Q: The target is the nickel uptake substrate-specific transmembrane region from Planctomycetaceae.

Target sequence: MTHQRALTATALILIPLAWAGCSEHGPPLGSVSGTVTWNGEPVPFAYVVFQPVEPKGAYGAAYSDADGRYELLYSRDRRGALVGKHAVTVRTSSVDEIQVEDKKTGLMVTPPLPKGYRPKMEKQFERQVAAGDNAIDLEIKR

Starting minibinder: MRSLKVNIYKDEDGEIKYYIFVNGKPIPHDMLTKEDIKEAIEKLKKMKGSKLAKKLIKILEKKLKQ

Predicted starting complex, target first:
């Protein structure tokens, strides 16, 4: 955990180092969150991918949660996506059967399908990711 | 200790779909760690009476070997 001034090599003293003024050891990321909706209604468990276009690089991805909200991961330990222009893909699923664990009993139960299920669809968007926090909603109309 | 939850689905084509939640957030499958997968398998083994859980265990065991 360390950043120091560029350049001046004079008064040393201690601690290691080696640093540069602008440390680009990891790629620059912006955090990305938002809501996936279908005709105004939240879409749970949509798969969202932000694929950088120029320059190319690793994508950020997320599933939307039960309320249709998503937060991108660049990797398991890093949130967000690369700064820059992205081709964004959102895929929805339809399901025939769902099983979840009942918290009180620990047994698997088959509840009714939740509201907000959508046909299998794929929709693309183009979005910019800036450094810092990005709130990016993805609305699917049909 | 973190929380891990598994939801299992069968889609309209009969394929098993699943979501593994870590601390309440669903994790993309290619970002699951081996530790996540092992914990999910152990949790699924404790779930009785579920044919989908048995199928998912086999899928996850395959994934763990990769």
């Amino acid at each position: 955990m360390t950043h120091q001034r560029a350049l001046t090599a004079t008064a040393l003293i201690l601690i290691p180092l080696a640093w540069a003024g602008c440390s680009e050891h990891g790629p620059p990321l912006g955090s990305v969150s938002g809501t996936v909706t279908w005709n105004g209604e939240p879409v749970p468990f949509a798969y969202v991918v932000f694929q950088p276009v120029e320059p190319k690089g690793a994508y950020g991805a997320a599933y939307s949660d039960a309320d249709g909200r998503y937060e991108l991961l660049y990797s398991r330990d890093r949130r967000g996506a690369l700064v820059g222009k992205h081709a964004v893909t959102v895929r929805t699923s339809s399901v025939d059967e769902i099983q979840v664990e009942d918290k009180k009993t620990g047994l698997m139960v088959t509840p009714p399908l939740p509201k907000g299920y959508r046909p299998k669809m794929e929709k693309q968007f183009e979005r910019q990711v800036a450094a810092g926090d990005n709130a990016i909603d993805l609305e699917i109309k049909r | 200790m973190r929380s891990l939850k598994v939801n299992i689905y069968k889609d309209e084509d009969g394929e098993i779909k699943y979501y593994i939640f870590v601390n309440g957030k669903p994790i993309p499958h290619d970002m699951l760690t081996k530790e996540d997968i092992k914990e999910a398998i152990e949790k699924l083994k404790k779930m009785k009476g579920s044919k989908l859980a048995k199928k998912l265990i086999k899928i996850l065991e395959k994934k763990l070997k990769q």

A: All structures and binding outcomes here are computed predictions, not measurements.

Q: How does the binder fare with M31R and M47F?

A: It ranks far lower than its parent, the starting design. Both methionines sit in loops, M31 against target L73 and S75, and M47 against target E101 and M108. The mutant cannot be placed reliably, and neither mutation can be blamed alone.

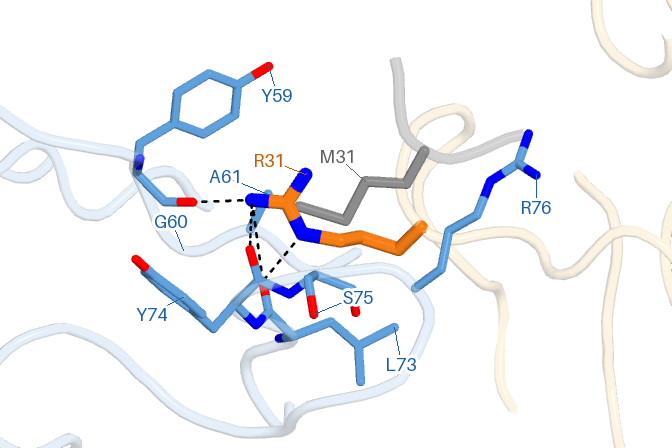
M31R near target L73, S75 and R76, with the old side chain gray, the new one orange and target residues blue. In every panel, a dashed line is a polar contact in that particular model; the description keeps to bonds found in a majority of the models.

Q: What about the loop mutations I27V and M31D?

A: Predicted affinity falls sharply, with no dependable binding position. Binder I27 only grazes the target, so the likelier cause is a short, charged aspartate where methionine meets the target's nonpolar L73.

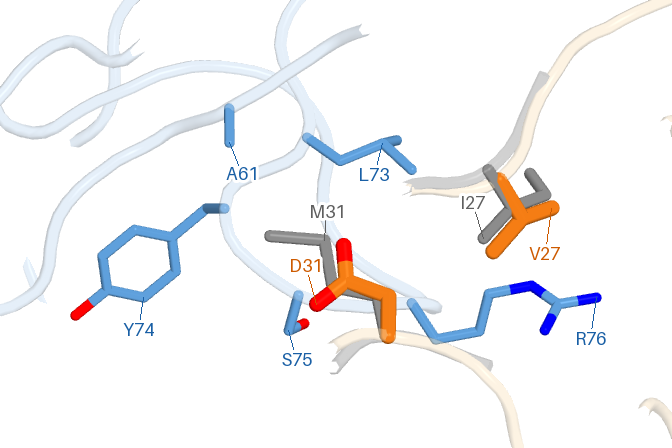
M31D and I27V, overlaid on the parent's pose, near target L73, S75 and R76.

Q: And D30E with M31R?

A: This pair also ranks far lower. In the parent, loop residue D30 hydrogen-bonds to target Y59, but the mutant's placement is too uncertain to say what either new side chain does.

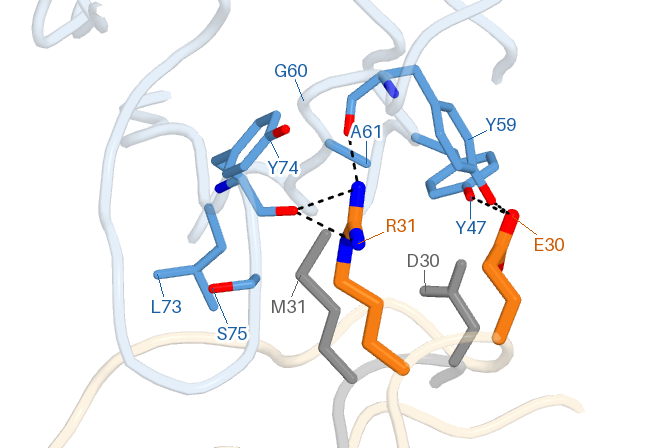
M31R and D30E near target Y47, Y59 and L73.

Q: What does M31Q do alone?

A: It is expected to hurt badly, leaving no clear binding position. Glutamine is uncharged and about as long as methionine, which suggests that the patch around target L73 favors nonpolar character.

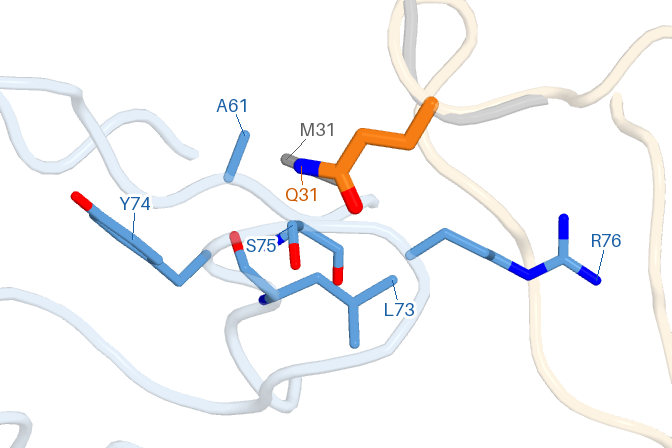
M31Q, overlaid on the parent's pose, near target L73, S75 and R76.

Q: How does P26L compare?

A: It ranks lower. Leucine keeps this loop's contact with target Y63 and adds target F45, but binder Y19 loses its contact with Y63. The larger side chain may crowd that neighbor.

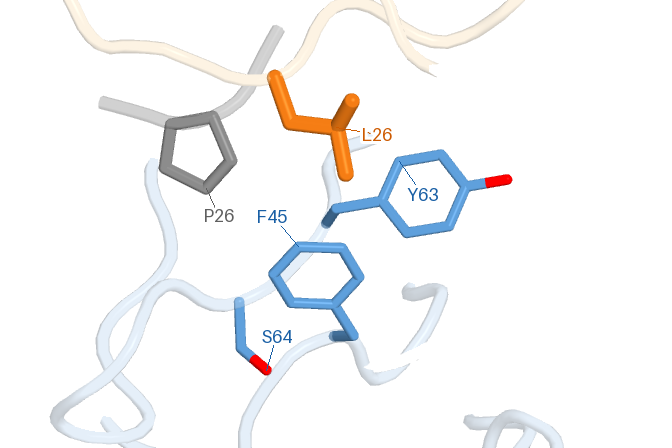
P26L beside target F45 and Y63.

Q: Suppose K5R, M31R and M47F come together?

A: Predicted affinity falls, so the starting design remains the parent. K5, on the binder's first strand, has no steady target partner, while both methionines do. With the mutant's placement uncertain, its contacts offer no explanation.

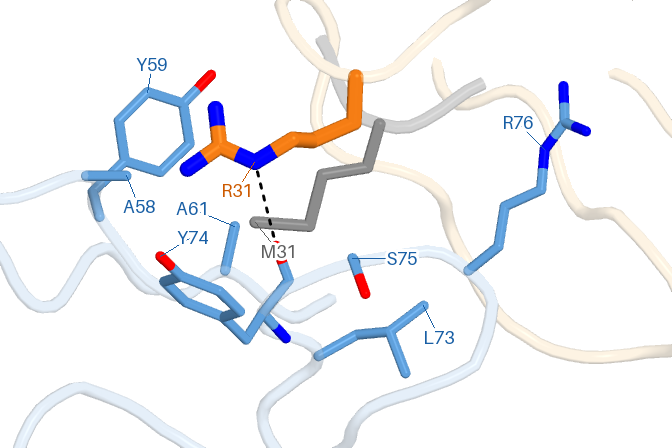
M31R near target Y59, L73 and S75.

Q: What happens with N7M and Y19L?

A: Predicted affinity rises, and this mutant becomes the parent. On the first strand, N7 only brushes target Q99, whereas methionine reaches target F45, I98 and V100. On the second, L19 keeps tyrosine's contacts with target F45 and Y63. Extra hydrophobic packing is a plausible cause, though neither mutation is isolated.

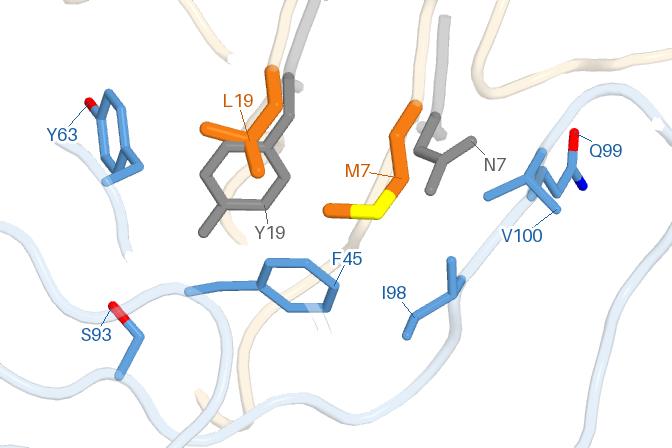
Y19L and N7M among target F45, Y63, I98 and V100.

Q: What do I8Y and M47L do to that parent?

A: Together they are expected to hurt. Binder position 8 touches target M108 but loses its backbone hydrogen bond to target Q99, while position 47 shifts from M108 to target E101. Binder S50 also loses its bond to Q99. The bulky tyrosine may disturb the pairing of binder and target strands.

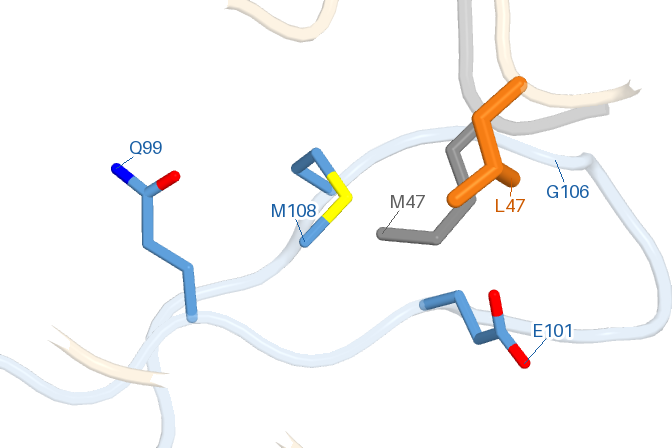
M47L near target Q99, E101 and M108.

Q: How about E12K, L19M and L32H?

A: The mutant ranks lower. In the loops, position 12 still touches target S94 and position 32 still skims target R76. M19 keeps target Y63 but loses target F45, which may account for the drop.

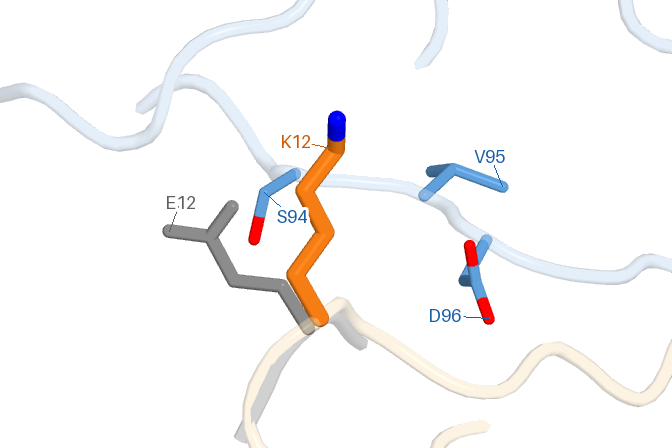
E12K beside target S94, V95 and D96.

Q: And L19R by itself?

A: Predicted affinity falls steeply, and no reliable complex emerges. Leucine lies against the rings of target F45 and Y63, where burying a charge is probably costly.

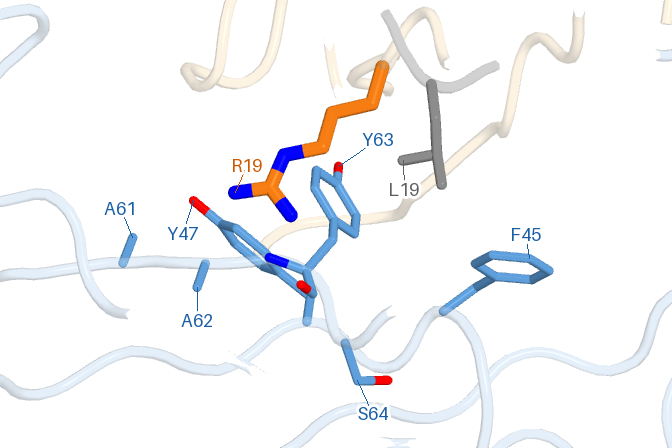
L19R, overlaid on the parent's pose, near target F45 and Y63.

Q: What comes of D36E?

A: The ranking is essentially unchanged, and the parent keeps D36. Either acid on the binder's first helix forms a salt bridge with target R76, so the extra length seems tolerated.

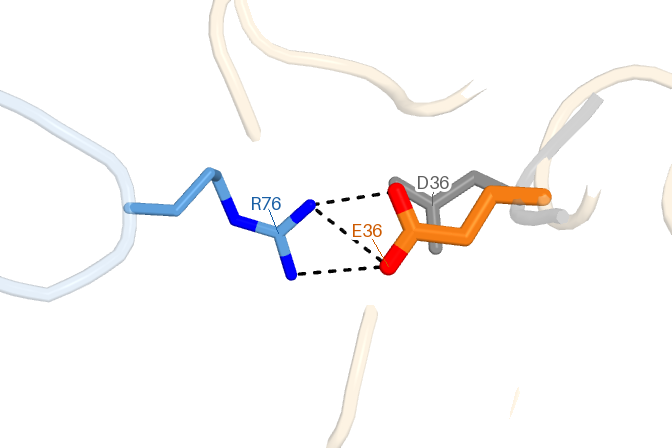
D36E beside target R76.

Q: Where does M31I land?

A: It ranks lower. Isoleucine retains target L73 and S75 but loses target Y74 and the backbone hydrogen bond to target R76. Being nonpolar is apparently not enough; methionine's longer, unbranched shape may fit better.

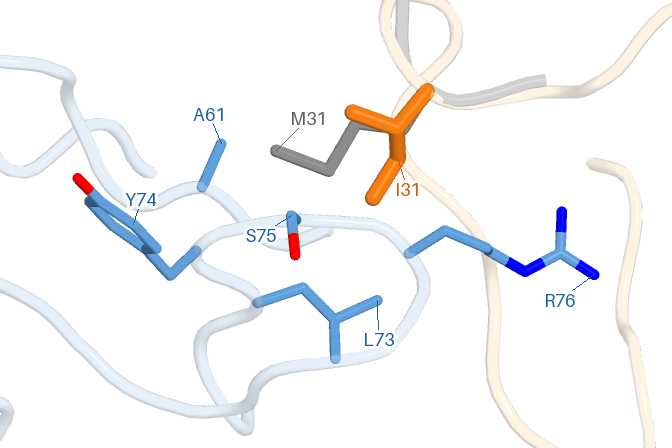
M31I near target L73, Y74, S75 and R76.

Q: What about L19Y with K25V?

A: They are expected to hurt considerably. Y19 keeps target F45 and Y63 and adds a hydrogen bond to the F45 backbone. In the loop, valine gives up K25's salt bridge to target E71 and most of its contact with target L73, which looks like the costlier change.

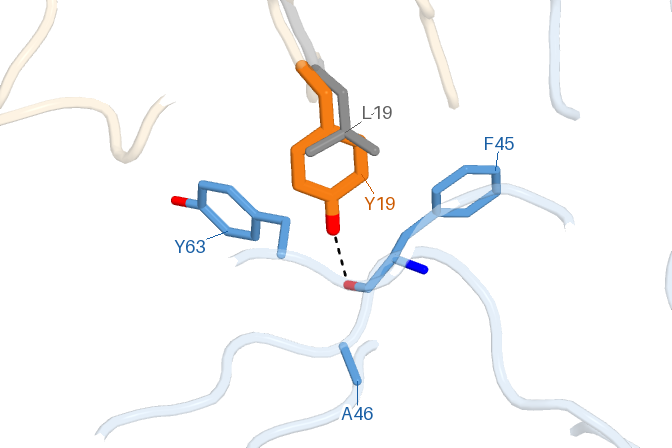
L19Y beside target F45 and Y63.

Q: And E12S, H29N and M31R?

A: This loop mutant ranks lower. S12 hydrogen-bonds to target S94, while N29 largely loses histidine's contact with target Y63. R31 does find a place here, bonding to the backbones of target Y59 and Y74, but the bond to target R76 is gone. The new bonds apparently do not offset the losses.

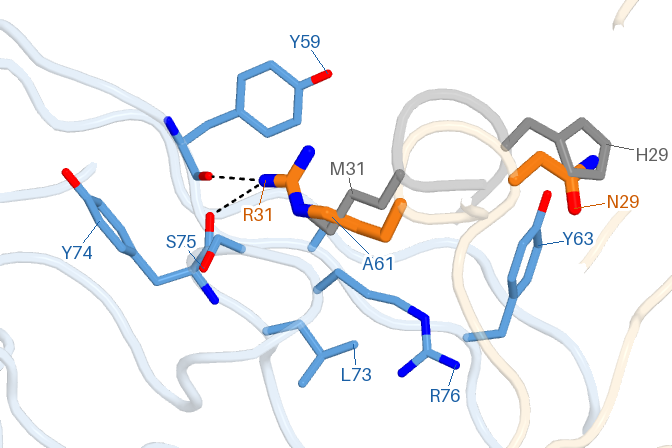
M31R and H29N near target Y59, Y63 and Y74.

Q: What does D30E do alone?

A: Predicted affinity rises, and E30 joins the parent. Glutamate keeps the hydrogen bond to target Y59 and adds one to target Y47, probably through its longer reach. This points to M31R as the problem in their earlier pairing.

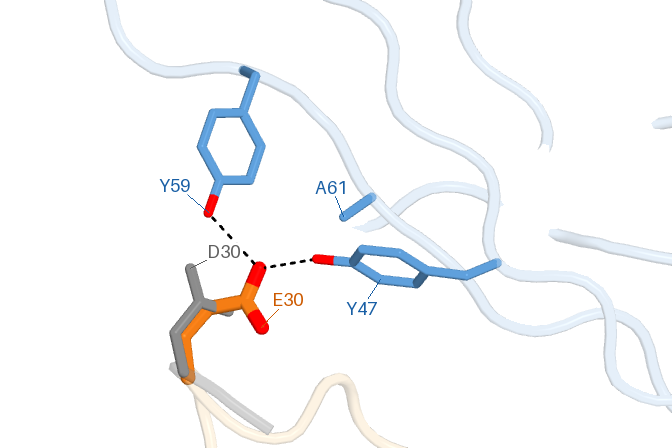
D30E beside target Y47 and Y59.

Q: How do Y9F, M47F and S50E fare?

A: The mutant ranks higher, and all three carry forward. On the first strand, F9 adds target F45 to its contacts with target V95 and I98. F47 keeps target E101 and M108 and extends to G106 and L107. Loop residue E50 still touches M108 but loses serine's bond to target Q99. Broader aromatic packing may outweigh that loss, though the credit cannot be divided.

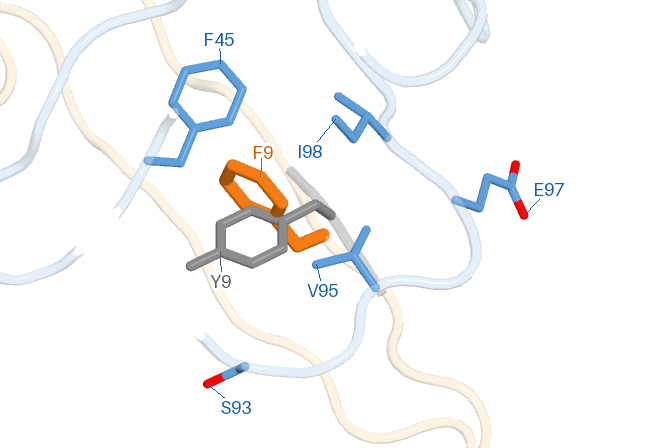
Y9F among target F45, V95 and I98.

Q: What follows from E12V and D36M?

A: Predicted affinity falls a long way. V12 gains a backbone hydrogen bond with target S94, which E12 only grazes, but M36 has no steady partner. Losing the salt bridge to target R76 is the likely cause.

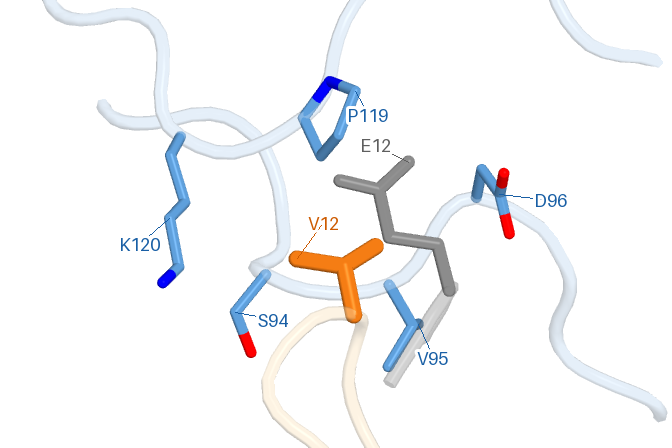
E12V near target S94 and D96.

Q: And K10E with F47L?

A: The pair ranks far lower. Strand position 10 keeps its backbone bonds to target D96 and E97, but its salt bridge with E97 becomes a meeting of like charges. L47 retains only target M108 from phenylalanine's broad footprint. Both changes could contribute.

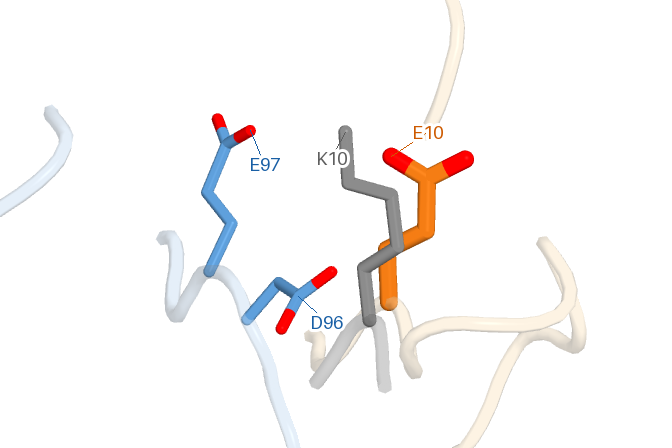
K10E beside target D96 and E97.

Q: What does M31N do?

A: It is expected to hurt greatly, and the binder can no longer be placed with confidence. Short, polar asparagine probably cannot replace methionine's packing along target L73 through R76.

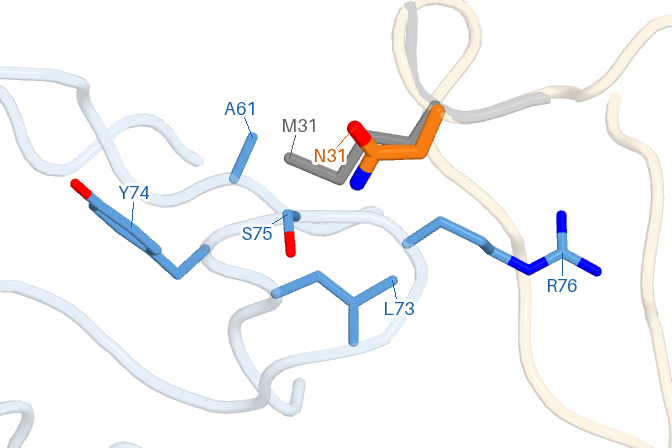
M31N, overlaid on the parent's pose, near target L73 through R76.

Q: Which design ranks highest overall?

A: The one carrying N7M, Y9F, Y19L, D30E, M47F and S50E, which ranks far higher than the start.

Its sequence is: MRSLKVMIFKDEDGEIKYLIFVNGKPIPHEMLTKEDIKEAIEKLKKFKGEKLAKKLIKILEKKLKQ

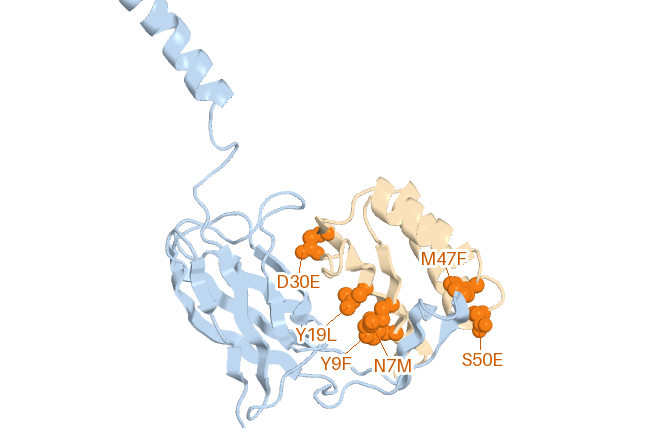
The final complex, with the target pale blue, the binder pale orange and side chains that differ from the start as orange spheres.

Q: What does this target want from a binder?

A: The predictions favor a binder strand whose positions 8 and 10 pair with the backbone of target D96, E97 and Q99. Around it they favor nonpolar side chains: binder M7, F9 and L19 share target F45 and between them cover target Y63, V95 and I98, while binder F47 spreads across target G106 through M108. Binder position 31 favors methionine along target L73 through R76, and every mutant replacing it ranks lower.

The favored polar partners are glutamate at binder position 30 for target Y47 and Y59, either acid at 36 for target R76, and lysines at 10 and 25 for target E97 and E71, respectively. The case for those salt bridges rests on combined mutations.

The predictions argue against polar or branched replacements at binder position 31, arginine at 19 and leucine at 26. Less directly, they disfavor a bulky ring at 8, an acid at 10 and leucine at 47.